Engineer: A tyrosine sits near two leucines on a helix of our target, a bacterial M67 family peptidase. The binder is a nanobody, with each chain numbered sequentially rather than by an antibody scheme.

The target sequence: MVLKISSELVAALWEHSEREHPIEACGVIAGSVSDRRPARHIPMENSAYSPTFYEFESKALLALYRELDDRDEVPVVIYHSHTSTEAYPSRTDIAYAGEPDAHYVLLSTREEIASRSEFRSFRIVNGEVSEEPVEIIGD

The starting nanobody: QVQLQESGGGLVQAGGSLRLSCAVSGIQYGYYPSYWYRQAPGKQRELVAIILAGGFIAYADSAKGRFTISRDNTKNTVYLQMDNLKPEDTAVYYCNAPYGSGKYWGQGTQVTVSS

Analyst: Every structure and effect here comes from comparing computer predictions, with nothing measured. Each mutant is built on and judged against the incumbent, the best design so far.

Engineer: What comes of Gly55 to Ile in CDR2, with Ser101 to Thr in CDR3?

Analyst: The predicted effect is positive, and this mutant becomes the incumbent. The starting nanobody cannot be placed reliably on the target. Now Ile55 rests against target Tyr96, while Thr101 grazes target Val33, Ser34 and Arg36. Either substitution could be responsible.

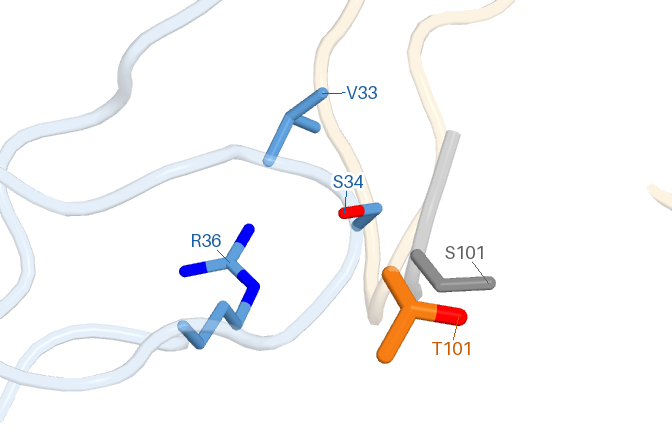
Ser101 to Thr near target Val33, Ser34 and Arg36, with the old side chain gray, the new one orange and target residues blue. In every panel, a dashed line is a polar contact in that particular model; only those that persist from model to model count as bonds in the text.

Engineer: How about Tyr99 to Lys and Gly100 to Glu, both in CDR3?

Analyst: The pair is predicted to be severely damaging. In the incumbent, Tyr99 brushes target Arg36 and Asp101, and the Gly100 backbone hydrogen-bonds to both. The mutant has no dependable pose, so its contacts are unknown.

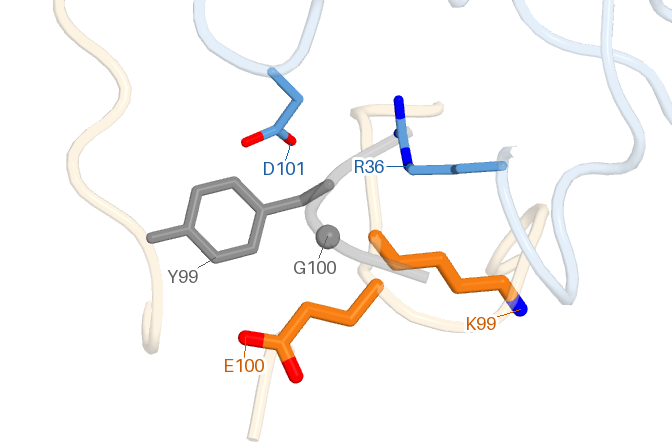
Gly100 to Glu and Tyr99 to Lys, laid onto the earlier design's pose beside target Arg36 and Asp101.

Engineer: And Tyr99 to Lys alone?

Analyst: The predicted effect is negative, though less so, and the placement is again uncertain. Despite its light contact, tyrosine may suit this spot better than a positive charge near target Arg36. The comparison suggests that binder Glu100 adds to the harm when paired with this lysine.

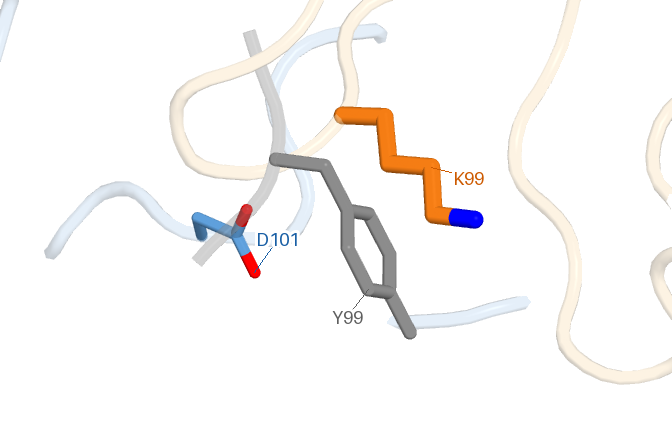
Tyr99 to Lys beside target Asp101.

Engineer: What about Pro33 to Glu in CDR1, Phe56 to His in CDR2 and Thr101 to Gln?

Analyst: Together they are predicted to be damaging. Beforehand, Pro33 lies against target Glu99, binder Phe56 meets target Glu57 and Tyr96, and Thr101 makes only glancing contacts. Afterwards, no clear pose emerges. A glutamate facing target Glu99 might be repelled, but that substitution is not isolated.

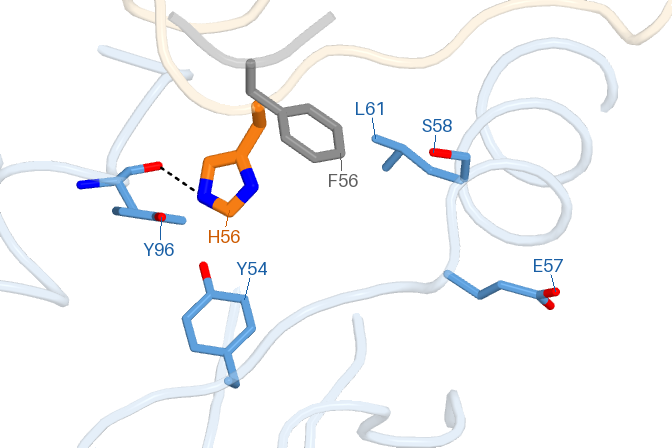
Binder Phe56 to His among target Tyr54, Glu57, Ser58, Leu61 and Tyr96.

Engineer: Take Tyr35 to Trp in CDR1, Ile55 to Asn, and Pro98 to Ile in CDR3.

Analyst: This mutant is predicted to be advantageous and takes over as incumbent. Ile98 settles against target Val74, which proline only skims, a plausible hydrophobic gain. Position 35 trades packing on target Tyr65 for a faint touch on Asp69, and Asn55 gives up target Tyr96.

Elsewhere, binder Tyr31, Ala53 and Lys103 gain contacts with target Pro100, Gly98 and Asp69 respectively, while binder Gly30, Leu52 and Ile57 lose theirs with target Asn126, Leu61 and Ser58. With so much shifting, no single substitution earns the credit.

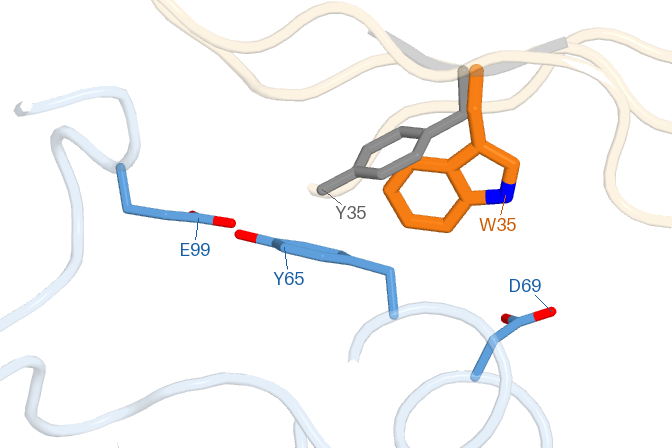
Tyr35 to Trp near target Tyr65, Asp69 and Glu99.

Engineer: What follows from Leu52 to Ala in CDR2, with Gly100 to Tyr and Gly102 to Asn in CDR3?

Analyst: The predicted effect is negative. Leu52 spans target Tyr65 and Gly98, whereas alanine reaches only Gly98, which may be the cost. Tyr100 keeps the backbone hydrogen bond to target Arg36 and adds packing on Asp101, and position 102 still just grazes target Val33. Binder Phe56 also gains contact with the target's own Phe56.

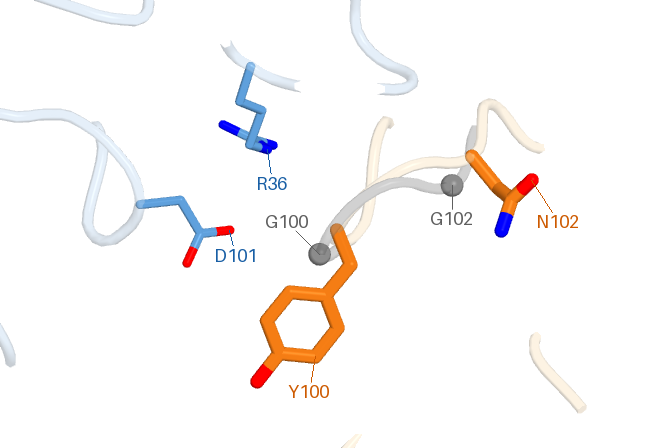
Gly100 to Tyr and Gly102 to Asn, with target Arg36 and Asp101.

Engineer: And Ala58 to Ser in CDR2, with Gly102 to Trp?

Analyst: That combination is predicted to be damaging. Binder position 58 swaps packing against target Ser58 for a hydrogen bond to its backbone, and the bulky tryptophan hardly reaches target Val33. Binder Asp61 gains a salt bridge to target Lys59 and binder Lys103 packs against target Asp69, but Tyr31 leaves target Pro100. These contacts don't clearly explain the decline.

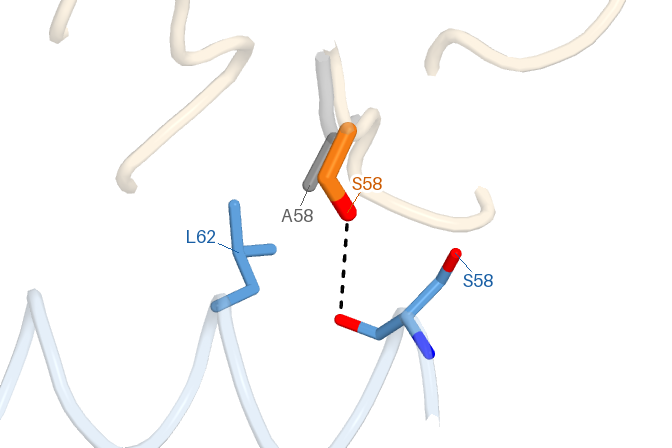
Ala58 to Ser beside target Ser58 and Leu62.

Engineer: What does Ala53 to Arg do by itself in CDR2?

Analyst: Its predicted effect is negative. Ala53 sits against target Gly98, and their backbones share a hydrogen bond. Arginine keeps the packing and extends to target Asn126, but the bond disappears. Such a close approach between backbones probably favors a small side chain.

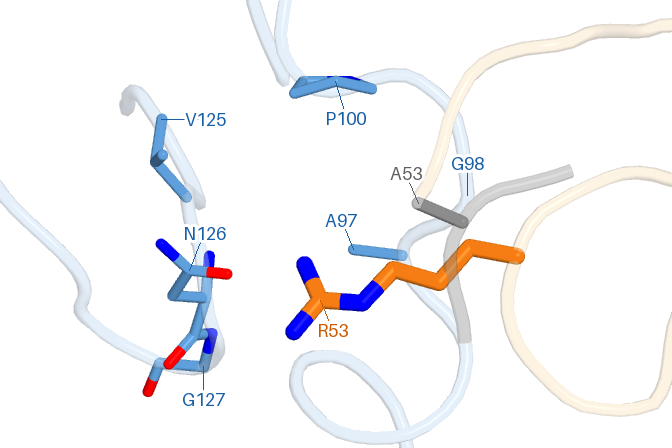
Ala53 to Arg among target Ala97, Gly98, Pro100 and Asn126.

Engineer: Consider Tyr32 to Arg in CDR1, Ala58 to His and Ile98 to Met.

Analyst: They are predicted to be tolerated, with no clear gain, so the incumbent stays. Arg32 forms a salt bridge with target Asp101, where tyrosine has no steady partner. His58 hydrogen-bonds to target Ser58 and meets Leu61 and Leu62, while Met98 adds target Val33. Lost packing, of binder Tyr31 on target Pro100 and binder Phe56 on target Leu61, may offset these additions.

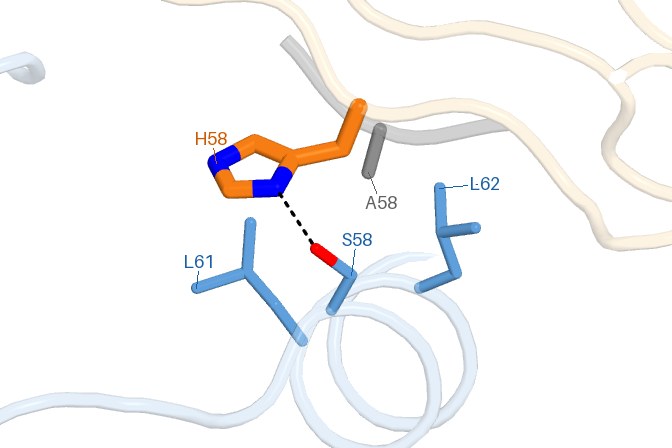
Ala58 to His beside target Ser58, Leu61 and Leu62.

Engineer: How does Tyr32 to Lys fare with Gly100 to Gln?

Analyst: The predicted effect is neutral, and neither is kept. Lys32 pairs with target Asp101, and Gln100 preserves the backbone bond to target Arg36. Binder Asp61 gains a salt bridge with target Lys59, while Pro33 loses target Glu99. Added salt bridges again bring no net benefit, perhaps because charged groups must shed water to pair.

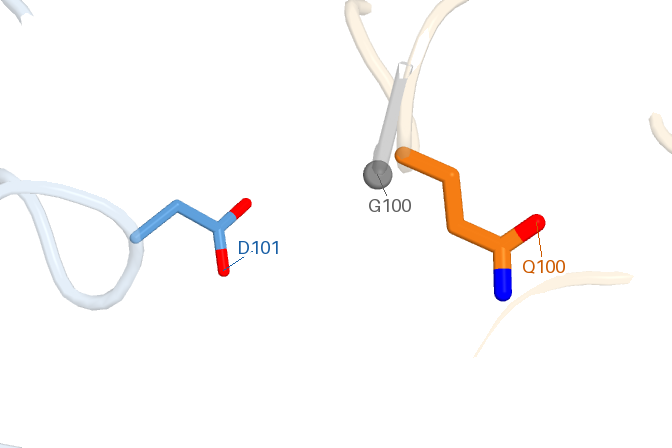
Gly100 to Gln near target Asp101.

Engineer: What about binder Phe56 to Val alone?

Analyst: It is predicted to be strongly advantageous, giving a new incumbent. Phenylalanine leans on target Leu61, whereas valine lies against target Tyr96, and binder Ile98 gains target Val33. The compact, branched side chain may let the whole nanobody seat better.

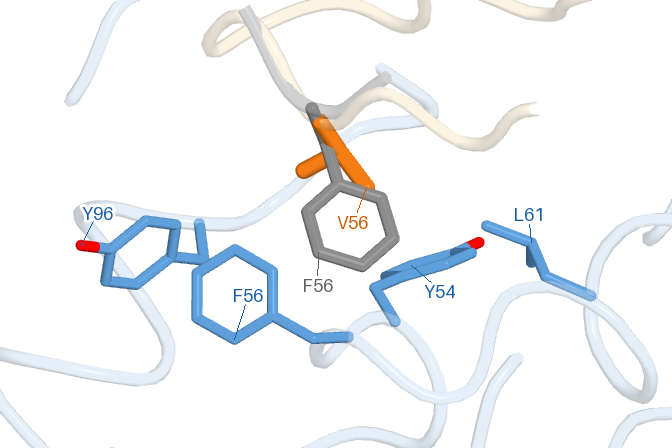
Binder Phe56 to Val among target Tyr54, Phe56, Leu61 and Tyr96.

Engineer: And Tyr31 to Leu in CDR1?

Analyst: That is predicted to be tolerated, leaving the incumbent in place. Tyr31 covers target Pro100, Val125 and Asn126, while leucine merely brushes Pro100, and Ile98 slips off target Val33. Those contacts appear to be dispensable.

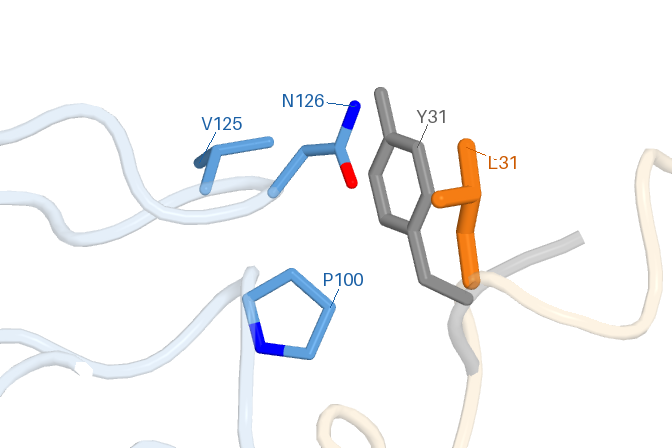
Tyr31 to Leu near target Pro100, Val125 and Asn126.

Engineer: Suppose CDR2 takes Leu52 to Phe, Gly54 to Ser and Ala58 to Ser.

Analyst: The predicted effect is strongly negative. Phe52 retains target Tyr65 but exchanges Gly98 for Leu61. Position 54 moves from grazing target Ala95 and Ala97 to packing against Tyr96, and binder Ser58 hydrogen-bonds to target Ser58. Although Tyr32 gains target Pro100, Ile50 loses target Leu61, Ile98 loses target Val33, and Ala53 loses its backbone bond to target Gly98. Extra bulk may be prying CDR2 off that loop.

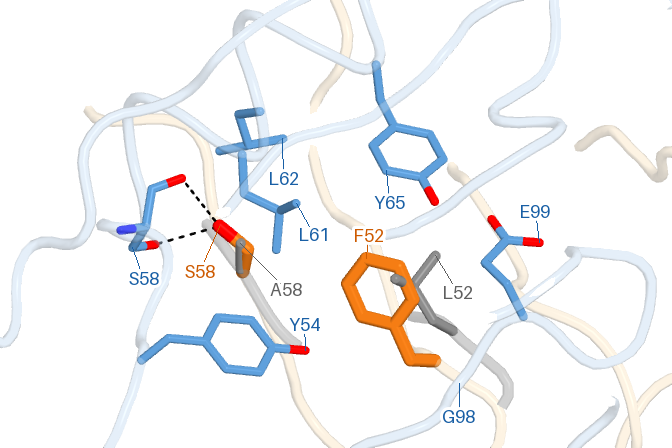
Leu52 to Phe and Ala58 to Ser, with target Ser58, Leu61, Leu62, Tyr65 and Gly98.

Engineer: What of Pro33 to Gly, with Ile50 to Val and Tyr59 to Asn in CDR2?

Analyst: This mutant is predicted to be damaging. Gly33 lacks proline's contact with target Glu99. Ile50 spans target Leu61, Leu62 and Tyr65, but valine reaches only Tyr65, and position 59 loses a faint touch on target Leu62. Binder Leu47 gains target Tyr65 and Arg66, while Ala58 and Ile98 lose target Ser58 and Val33 respectively. Thinner hydrophobic packing is a plausible cause.

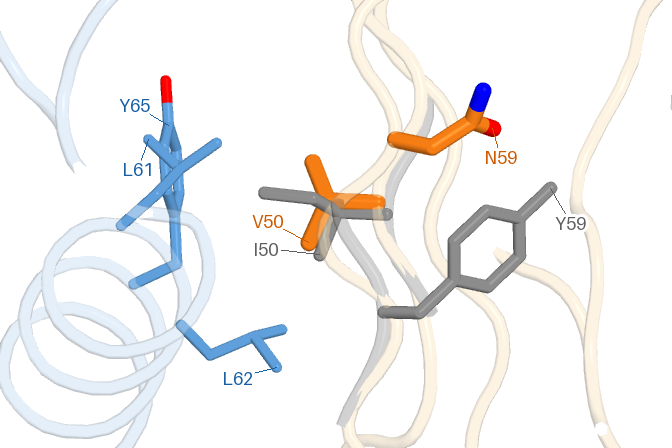
Ile50 to Val and Tyr59 to Asn beside target Leu61, Leu62 and Tyr65.

Engineer: How about Ala53 to Phe with Val56 to Phe?

Analyst: A large negative effect is predicted. Phe53 keeps the backbone bond to target Gly98 and adds Asn126, and binder Phe56 still meets target Tyr96. Only Ile98's contact with target Val33 goes, so the contacts explain little. The result does fit the earlier preference for smaller residues at both positions.

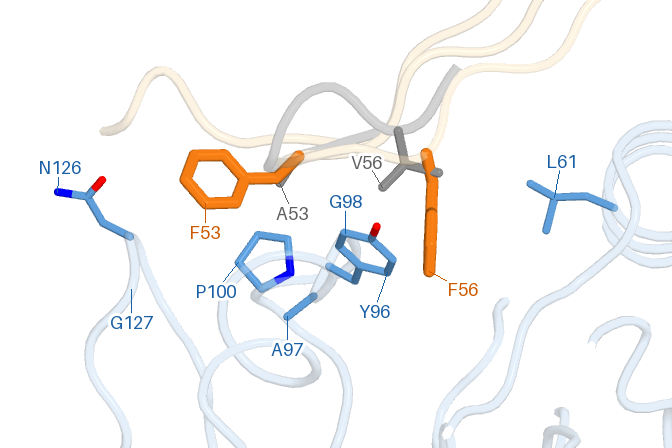
Ala53 to Phe and Val56 to Phe, with target Leu61, Tyr96, Gly98 and Asn126.

Engineer: And Ile50 to Met with Ile98 to Phe?

Analyst: These are predicted to be severely damaging. Met50 holds target Leu61 and Tyr65 but drops Leu62. Phe98 meets target Val33 and Val74 just as isoleucine does, and Pro33 loses target Glu99. Both replacements are hydrophobic, so shape probably matters at one or both positions.

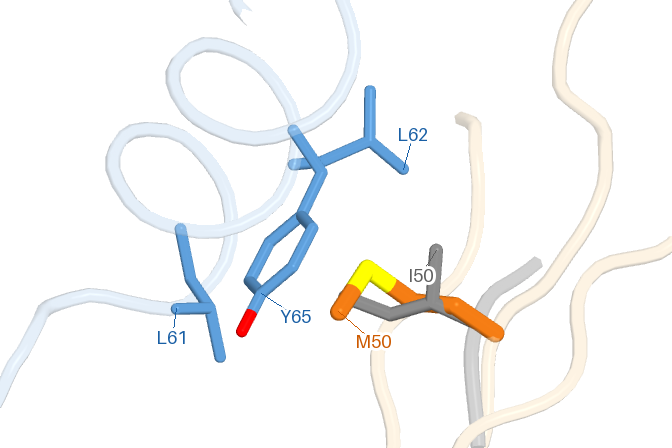
Ile50 to Met beside target Leu61, Leu62 and Tyr65.

Engineer: What does Ala53 to Val do alone?

Analyst: The predicted effect is negative. Valine keeps both the packing and the backbone bond with target Gly98, and adds target Pro100. No lost contact accounts for this, but alongside arginine and phenylalanine it suggests there is little room beyond a methyl group.

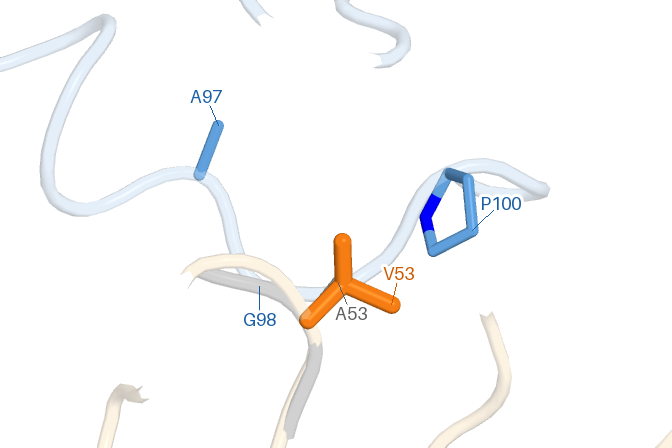
Ala53 to Val near target Ala97, Gly98 and Pro100.

Engineer: What happens with Trp35 to Tyr and Gly100 to Glu?

Analyst: The pair is predicted to be advantageous, and the mutant becomes the incumbent. Trp35 by now touches target Tyr65 and Asp69, and the restored tyrosine keeps only Tyr65. Glu100 hydrogen-bonds to target Asp101 as well as Arg36, through backbone, so charge pairing is not the evident reason. Binder Tyr31 gains a hydrogen bond to target Asn126, and Tyr32 and Leu47 pick up target Pro100 and Tyr65, while Ile50 and Ile98 release target Leu61 and Val33. Neither substitution is isolated, though Glu100's earlier showing beside Lys99 suggests that its effect depends on context.

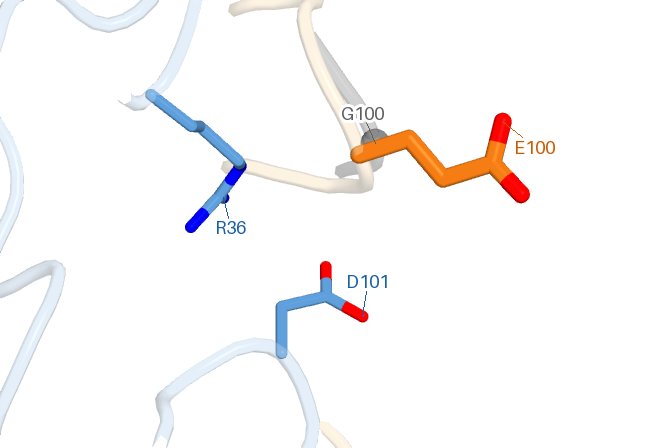
Gly100 to Glu beside target Arg36 and Asp101.

Engineer: Which design is best overall?

Analyst: This incumbent, which has a confidently modelled interface and is predicted to be far better than the start. Its net substitutions are Gly55 to Asn, Phe56 to Val, Pro98 to Ile, Gly100 to Glu and Ser101 to Thr.

Its sequence: QVQLQESGGGLVQAGGSLRLSCAVSGIQYGYYPSYWYRQAPGKQRELVAIILAGNVIAYADSAKGRFTISRDNTKNTVYLQMDNLKPEDTAVYYCNAIYETGKYWGQGTQVTVSS

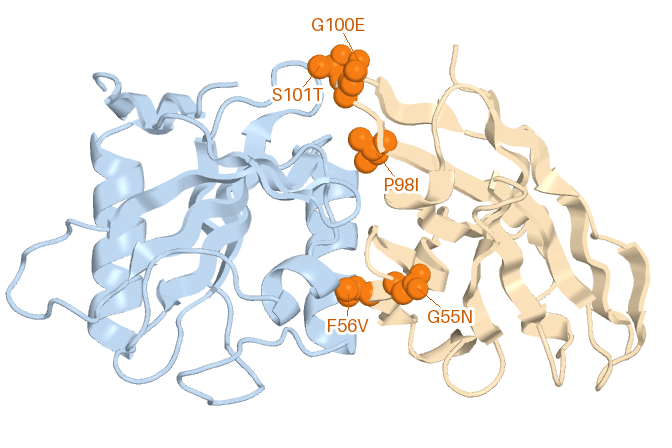
The whole final complex, with the target pale blue, the binder pale orange and side chains that differ from the start as orange spheres.

Engineer: So what does this target want from a binder?

Analyst: The predictions favor hydrophobic cover over the target's helical Tyr65 and Leu62, supplied by binder Tyr35, Leu47, Ile50, Leu52 and Ala58. The acidic patch nearby takes polar partners: framework Tyr37 hydrogen-bonds to target Asp69, binder Arg45 and Lys103 form salt bridges with it, and Lys103 also pairs with target Asp72.

Single substitutions give the clearest preferences on the binder: alanine at 53 against target Gly98, valine over phenylalanine at 56 against target Tyr96, and tyrosine over lysine at 99. Combined substitutions, less conclusively, favor Pro33 on target Glu99, Ile98 on target Val74, and backbone bonds from position 100 to target Arg36 and Asp101.

The predictions argue against adding bulk at binder positions 53 and 56, and suggest caution in reshaping Ile50 or Leu52. Extra salt bridges at the rim bring no predicted net gain in these mutants, so a close fit appears to matter more than added contacts.